The target is a DUF3800 domain-containing protein from Acinetobacter.

Target sequence: MFGEVMFFYIDESGHTSNNLFDRTQPYLYYGVISSSVNLDILALEEISKIKRELGVDRLHAAELGEFKLAELSEYLKKVSKKFSLAFDFYRVKKEDYPVICFFDQVFDQGINPAMTWSGYWTPLRYVLLAKLNFLFTHELKKLAWEARLCSRDHEADKKVIYICEQLISQLGRLNDYRSRELFLDALTWAKNNIRELNFNAKTKREKFHFSKFNWIPSSLLGHK

Starting minibinder sequence: GRYMKIEVRLERDADGRPYVTAKVTDDDGDVFEHSTPLNGHNLRDVRLLIIVNLDRFLVRVRPV

Computed backbone of the complex, before any changes:
């Protein structure tokens, strides 16, 4: 129980760029493997073993053919059971990324005191995020991204205030009274206290959305 | 694509209270470490919470 360790191995596929609105490459994909063992050590041994059994120097799906892919799949099932691997997949539509940033900064219960809904720290936050995304027009998504990348605080703040006002004006499109109240309260506080949000990224590092202070999801505490 | 490894360790402080330490290594070689008290959760809950909050870890966009 105590002294337990878990490892998460997260790989992003898809093209990463500041042009989130390139319709030819609309998605980012994230594969997550988790285990109670350090696969960096143990997976090397198992990968070497399967390379020997398949008679190949590398494991590349396009090069393996149907029979070798089937053998690899069966072997990976055995490895997954041996190491108790868990697999999770996540897809992000690039055009929605500004909405995710907006949600995380504006509706952060640790920053916005009007955000009183305890479900924010649970998987139910995705329901709220989906409703927020429904309210965002394509134009507002572009504006939110412009605000995120803007180095000048005053200009970024004006954009975020405008987005808040537009979202408030659209709340009638939600069919759920409690969601309308929650969004109204949170968005009204945000536009009236815009400097507390620090929405725009001041540095290249801040554009990556990782906070040095929040590398563990804050919902682990259940009280943020 | 980007790659990141997260090591999560369940520990006890000097008073015997449980806490969690997360060590994140990204593909730039930067290492970030954070510890926080564990309030009623266990490691299965930690895994679920990390997956639910993937948008905080995984939607970071690197300039081209």
């Amino acid at each position: 129980m105590f002294g337990e360790v878990m490892f998460f191995y997260i790989d992003e596929s898809g093209h990463t760029s500041n042009n989130l609105f390139d319709r030819t490459q609309p998605y980012l994909y994230y594969g997550v493997i988790s285990s109670s063992v350090n696969l960096d050590i143990l997976a090397l041994e198992e990968i070497s073993k399967i390379k020997r059994e398949l008679g190949v120097d590398r494991l590349h799906a396009a090069e393996l053919g149907e029979f070798k892919l089937a053998e690899l799949s069966e072997y990976l099932k055995k490895v997954s059971k041996k190491f108790s691997l868990a697999f999770d997949f996540y897809r992000v539509k690039k055009e929605d990324y500004p909405v995710i940033c907006f949600f995380d900064q504006v509706f952060d219960q640790g920053i916005n005191p009007a955000m009183t809904w305890s479900g924010y720290w649970t998987p139910l936050r995705y329901v709220l995020l989906a409703k927020l995304n429904f309210l965002f027009t394509h134009e507002l998504k572009k504006l939110a991204w412009e605000a995120r990348l803007c180095s000048r605080d005053h200009e970024a703040d004006k954009k975020v205030i405008y987005i808040c006002e537009q979202l408030i004006s659209q709340l009638g499109r939600l069919n759920d009274y409690r969601s309308r109240e929650l969004f109204l309260d949170a968005l009204t506080w945000a536009k009236n206290n815009i400097r507390e949000l620090n929405f725009n990224a001041k540095t290249k590092r801040e554009k990556f959305h990782f906070s040095k202070f929040n590398w563990i999801p804050s919902s682990l505490l259940g009280h943020k | 694509g980007r790659y990141m490894k997260i090591e999560v360790r369940l520990e006890r402080d000097a008073d015997g209270r449980p806490y969690v330490t997360a060590k994140v290594t990204d593909d730039d070689g930067d290492v970030f470490e954070h510890s926080t008290p564990l309030n009623g959760h266990n490691l299965r809950d930690v895994r679920l919470l990390i997956i639910v909050n993937l948008d905080r870890f995984l939607v970071r966009v690197r300039p081209v």

All structures and changes in binding described here are computed, by a model assessing predicted interfaces, rather than measured.

## Variant 1: Thr21→Asp + Val64→Asn

Neither Thr21, on the binder's second strand, nor Val64, at its tail, touches the target steadily. In silico the variant ties with the starting design, which remains the incumbent. Both replacements also lack steady contacts, which probably explains the tolerance.

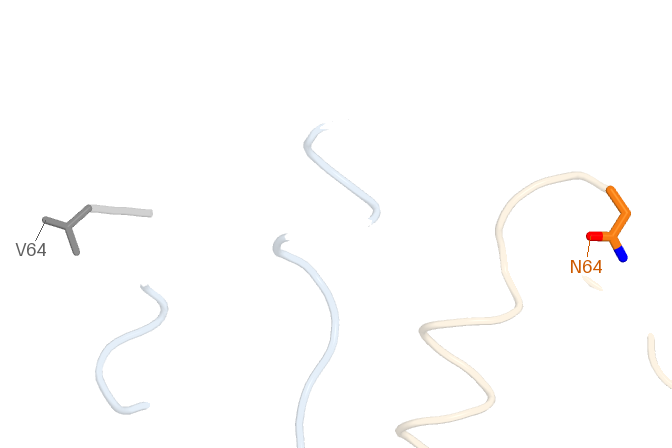
Binder Val64→Asn, with the old side chain gray and the new orange; target residues, blue in other close-ups, are too distant to appear. Each close-up shows one of several predicted models, with close polar atoms joined by dashes; a bond that most other predictions lack is treated as absent in the text.

## Variant 2: Phe32→Tyr + Arg60→Phe

Phe32, on the binder's third strand, grazes target Arg205, while Arg60 on the binder's helix has no steady partner. Predicted performance is about the same, and neither mutation is kept. Tyr32 hydrogen-bonds to Arg205 and Phe60 brushes target Asn133, but packing lost elsewhere as the binder shifts may cancel any benefit.

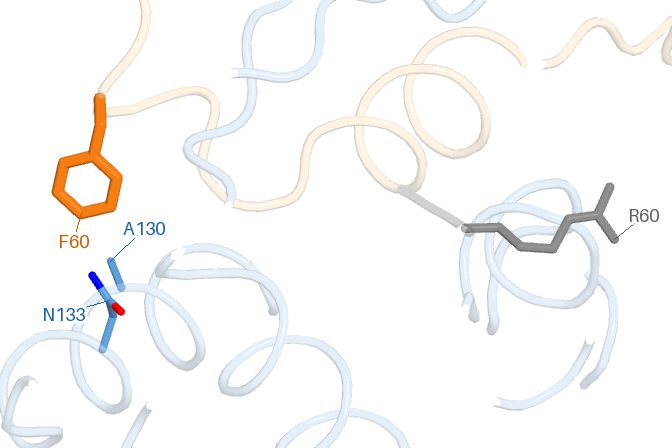
Binder Arg60→Phe beside target Ala130 and Asn133.

## Variant 3: Val8→Asp + Val64→Thr

Val8, on the binder's first strand, pairs its backbone with target Met6 and rests against target Phe8; binder Val64 is free. The variant underperforms severely in silico and is discarded. No reliable pose emerges. Since position 64 has tolerated asparagine, the likely cause is a carboxylate in a nonpolar site, where shedding its water is costly.

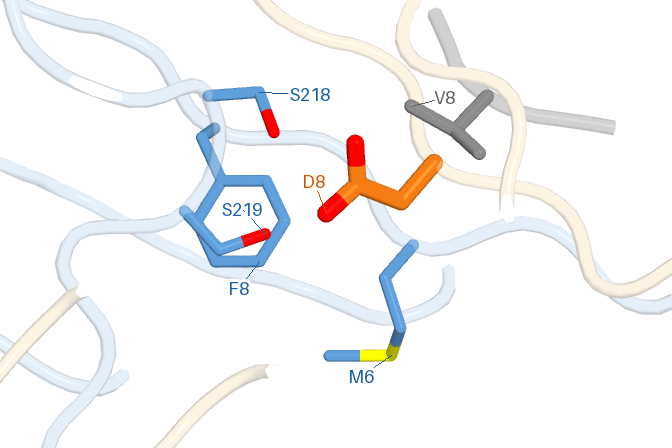
Binder Val8→Asp with target Met6, Phe8, Ser218 and Ser219.

## Variant 4: Leu49→Val + Phe57→Trp

On the binder's helix, Leu49 meets target Leu220, and Phe57 lies against target Phe210 and Trp215. The computed result is a draw, so the incumbent stays. Val49 contacts target Ile216, Ser219 and Leu220, whereas the larger Trp57 only skims the surface, so gain and loss may balance.

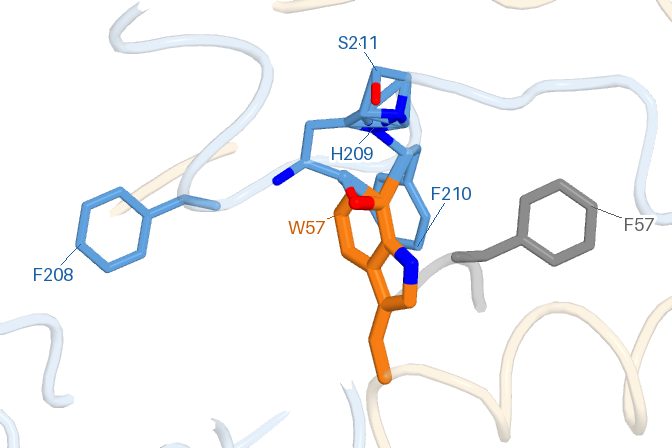
Binder Phe57→Trp near target Phe208, His209, Phe210 and Ser211.

## Variant 5: Tyr3→Leu + Leu58→Phe

The binder's first-strand Tyr3 covers target Tyr9 and Ile10, and its helical Leu58 sits against target Ile10 and Tyr30. This pair underperforms in silico and is dropped. Leu3 now touches target Asp11, while Phe58 moves to target Arg91, Val92 and Ile100. The ring may fit the leucine's site poorly, though neither mutation is tested alone.

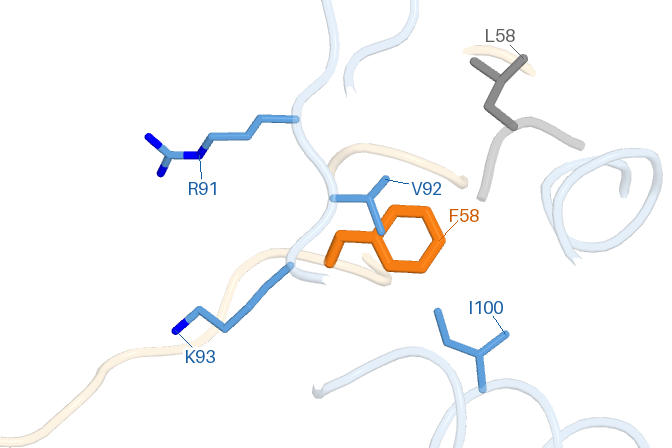
Binder Leu58→Phe with target Arg91, Val92, Lys93 and Ile100.

## Variant 6: Ile50→Val + Arg62→Val

Binder Ile50 reaches from the helix to target Phe8; Arg62, in the binder's tail, has no lasting contact. Little changes in silico, and the incumbent stands. Val62 grazes target Leu149, and Val50 still reaches Phe8, suggesting that the missing carbon is dispensable.

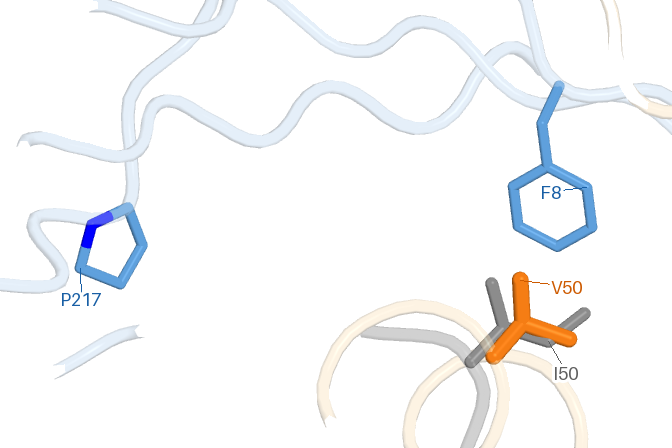
Binder Ile50→Val beside target Phe8 and Pro217.

## Variant 7: Tyr3→Val + Leu58→Pro

Binder Tyr3 and Leu58 both touch target Ile10, along with target Tyr9 and Tyr30 respectively. In silico the variant underperforms and is set aside. It has no dependable pose from which to read contacts. Proline lacks the amide hydrogen that helical bonding uses and may distort the helix, although losing the tyrosine could contribute.

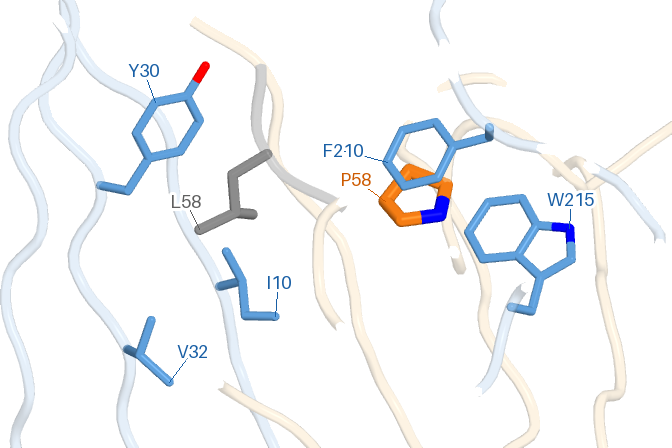
Binder Leu58→Pro, overlaid on the incumbent's pose, with target Ile10, Tyr30, Val32, Phe210 and Trp215.

## Variant 8: Met4→Ile + Leu58→Ile

Binder Met4 pairs its backbone with target Ile10 and touches both that residue and target Phe210; binder Leu58 contacts target Ile10 and Tyr30. The variant outperforms in silico and becomes the incumbent.

Ile4 retains both interactions with Ile10, and Ile58 lies against target Tyr30 and Tyr90. The binder resettles, so that its Arg47 bonds to target Ser34 and Asp88 and its Ile51 meets target Phe8. Branched isoleucine suits a strand, and the pair may seat the helix better. Neither mutation can take sole credit, and the same Arg47 bonds accompany a mere tie in variant 2.

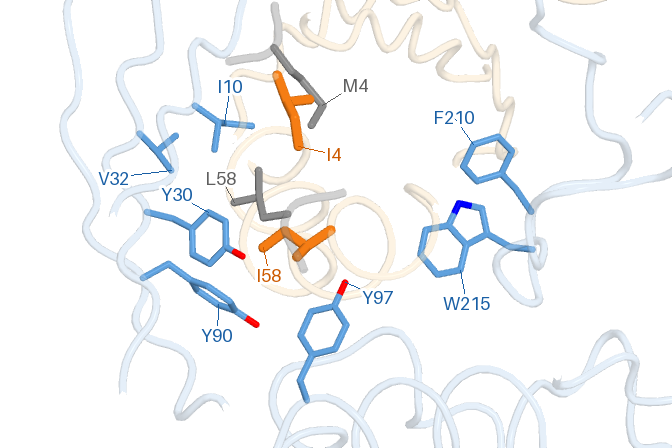
Binder Met4→Ile + Leu58→Ile among target residues including Ile10, Tyr30, Tyr90 and Phe210.

## Variant 9: Glu7→Ser + Ile51→Pro

Glu7, on the binder's first strand, leans on target Phe7, and binder Ile51 contacts target Phe8 and Asp88. The pair underperforms in silico and is rejected. Ser7 still touches Phe7, but Pro51 loses steady contact and the pose shifts. A proline in mid-helix is the more plausible cause.

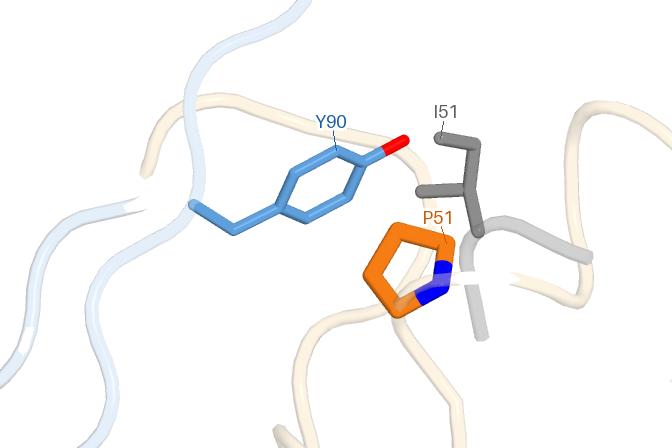
Binder Ile51→Pro near target Tyr90.

## Variant 10: Val31→Leu + Arg47→Phe

Binder Val31 has no steady partner. Binder Arg47 lies against target Met6, Phe8 and Ala86, hydrogen-bonds to target Ser34 and forms a salt bridge with target Asp88. The incumbent outperforms this variant by a wide margin in silico. Leu31 remains unengaged, and Phe47 keeps only the Phe8 contact. A phenyl ring cannot reproduce the polar bonds of arginine, which probably accounts for much of the loss.

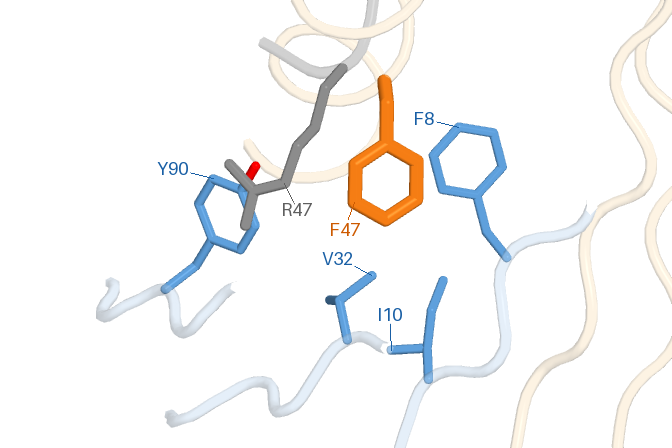
Binder Arg47→Phe with target Phe8, Ile10, Val32 and Tyr90.

## Variant 11: Tyr3→Glu + Phe57→Trp

In the incumbent, binder Tyr3 touches target Tyr9, and binder Phe57 touches target Phe213. The variant comes out level in silico and is not adopted. Trp57 meets target Ile216, while Glu3 sits near the like charge of target Asp11. Such tolerance at position 3 suggests that position 58 drives the losses in variants 5 and 7.

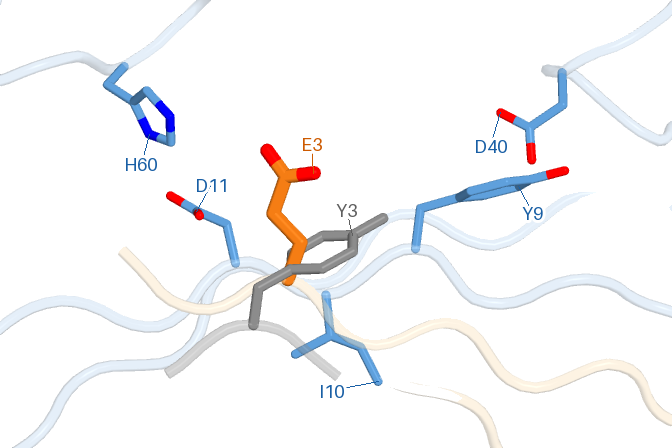
Binder Tyr3→Glu with target Tyr9, Ile10, Asp11, Asp40 and His60.

## Variant 12: Val8→Lys + Leu10→Phe

Binder Val8 pairs with target Met6 and touches target Phe8; binder Leu10 pairs with target Gly3 and Glu4 and touches target Phe2. In silico this variant underperforms, leaving the incumbent in place. Both replacements preserve those contacts, but binder Arg47 loses its packing against Met6 and Phe8. Charge at position 8 may again disturb this nonpolar patch, though the bulkier Phe10 could share responsibility.

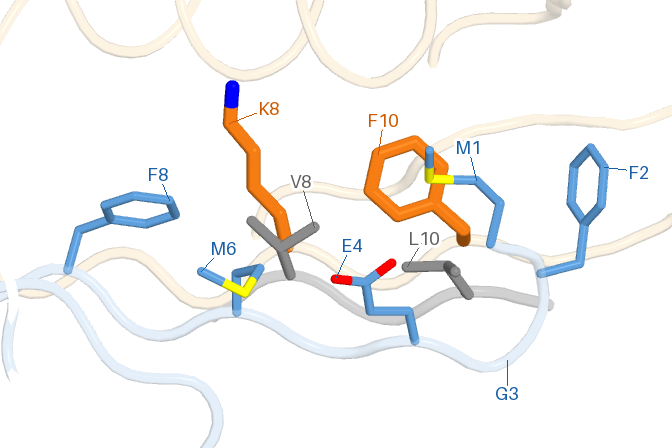
Binder Val8→Lys + Leu10→Phe along target Met1 to Glu4, Met6 and Phe8.

## Variant 13: Arg12→Leu + Leu54→Val

The binder's first-strand Arg12 rests on target Phe2, and its helical Leu54 on target Ile10 and Tyr90. The combination underperforms in silico and goes no further. Leu12 keeps its partner, whereas Val54 has none, so valine is probably too short to span the gap.

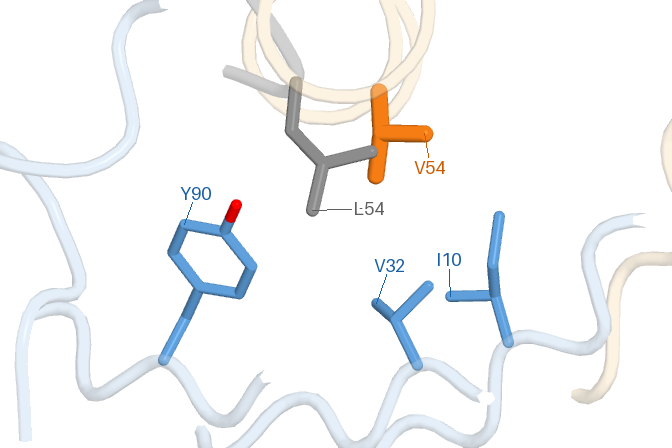
Binder Leu54→Val with target Ile10, Val32 and Tyr90.

## Variant 14: Arg12→Lys + Arg60→Lys

Binder Arg12 contacts target Phe2, while binder Arg60 only brushes target His209 and Phe210. The predictions hardly separate variant from incumbent, which stays. Lys12 holds Phe2 and Lys60 grazes target Phe208, so conserving charge and much of the reach seems sufficient.

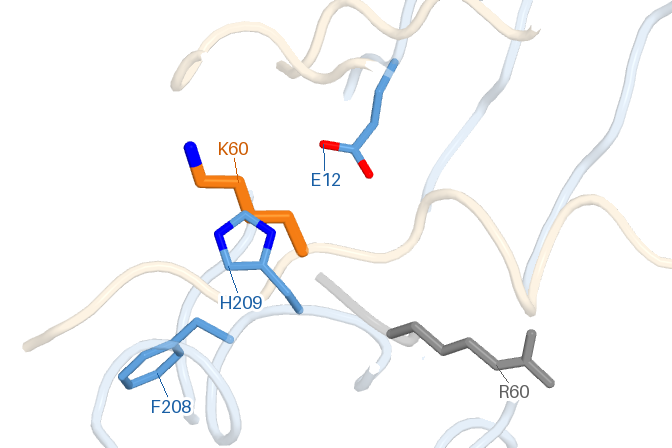
Binder Arg60→Lys near target Glu12, Phe208 and His209.

## Variant 15: His41→Gln + Leu43→Met

Neither His41, in a binder loop, nor Leu43, early in the following helix, engages the target steadily. Together the mutations outperform the incumbent in silico, and both are carried forward. Gln41 still has no steady contact, but Met43 lies across target Glu4, Val5 and Met6. Methionine's longer, flexible chain probably extends the interface, although an indirect contribution from Gln41 cannot be excluded.

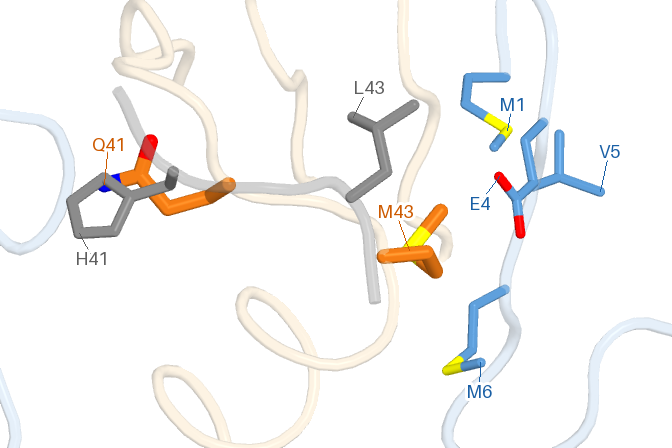
Binder His41→Gln + Leu43→Met with target Met1, Glu4, Val5 and Met6.

## Variant 16: Phe32→Gly + Arg62→Ser

Binder Phe32 skims target Ser211, and binder Arg62 rests on target Thr16. The outcome in silico is a tie, with neither mutation retained. Gly32 makes no steady contact, while Ser62 hydrogen-bonds to target Thr16 and Asn18. These bonds may add little because they replace bonds to water.

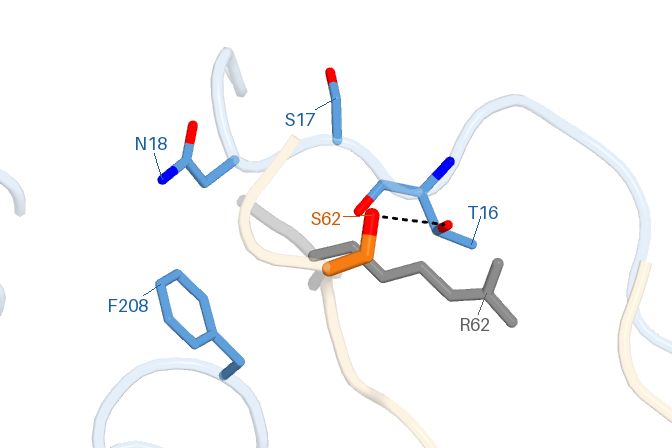
Binder Arg62→Ser with target Thr16, Ser17, Asn18 and Phe208.

## Variant 17: Thr36→Trp + Met43→Trp

Thr36, on the binder's third strand, currently lacks a partner; binder Met43 spans target Glu4 to Met6. The variant roughly matches the incumbent in silico without replacing it. Trp36 reaches target Trp121. Trp43 keeps the methionine's contacts and bonds to the backbone of target Gly3, but binder Leu10 loses its own bond there, perhaps an even exchange.

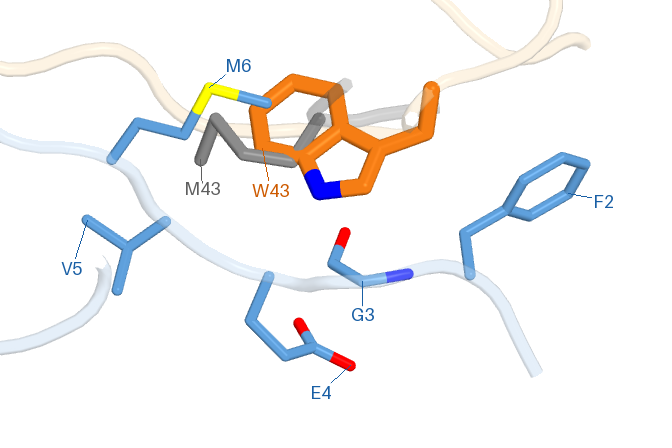
Binder Met43→Trp along target Phe2 to Met6.

## Variant 18: Ile51→Leu + Phe57→Ile

On the binder's helix, Ile51 contacts target Phe8 and Asp88, while Phe57 by now has no steady partner. In silico the variant outperforms the incumbent and succeeds it. Leu51 keeps both contacts, and Ile57 meets target Trp215. As the pose shifts, binder Ala22 also reaches Trp215, and binder Leu54 packs against target Ile10. The reshaped aliphatic face may let the helix fit more closely, though the two contributions cannot be separated.

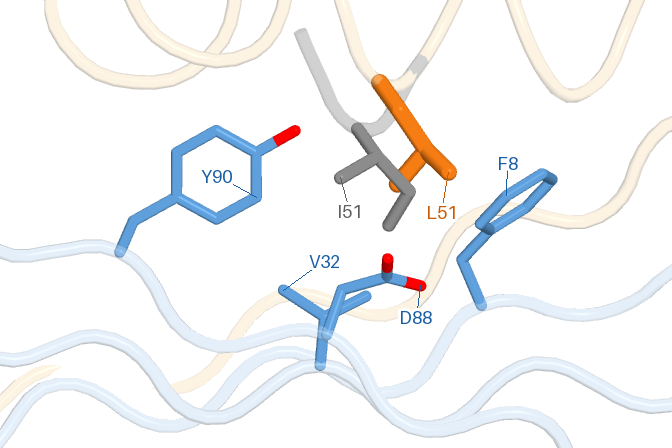
Binder Ile51→Leu with target Phe8, Val32, Asp88 and Tyr90.

## What the predictions favor

The best design is variant 18, carrying Met4→Ile + His41→Gln + Leu43→Met + Ile51→Leu + Phe57→Ile + Leu58→Ile. It far outperforms the starting design in silico, and its interface is predicted with confidence.

Final sequence: GRYIKIEVRLERDADGRPYVTAKVTDDDGDVFEHSTPLNGQNMRDVRLLILVNLDRIIVRVRPV

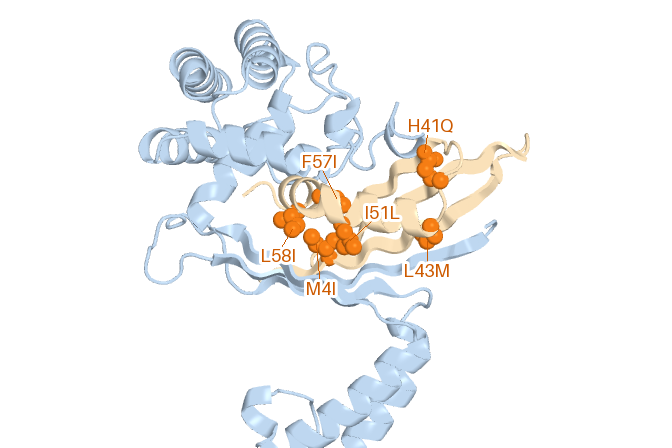
The whole final complex, with the target pale blue, the binder pale orange and the mutated side chains as orange spheres.

The predictions favor a binder whose first strand pairs, backbone to backbone, with the target from Gly3 to Glu12, placing nonpolar binder residues Ile4, Ile6 and Val8 against target Phe8 and Ile10. The binder's helix covers the same patch and target Tyr30 and Tyr90 with aliphatic side chains at 50, 51, 54 and 58. A long or large side chain is favored at binder position 43, and isoleucine at 57 in combination with leucine at 51.

Complementary charges surround this core. Binder Arg47, paired with target Asp88, has the best support from the variants. The final model also joins binder Lys5 to target Asp40, binder Asp55 to target Arg125, and binder Arg56 and Arg60 to target Asp104 and Asp108.

As far as paired mutations can show, the predictions disfavor a binder with charge at position 8, proline in the helix, phenylalanine at 47 or 58, or a shortened side chain at 54. Added aromatic bulk brings no predicted gain, and the improvements come with modest changes of shape in the nonpolar side chains facing the target.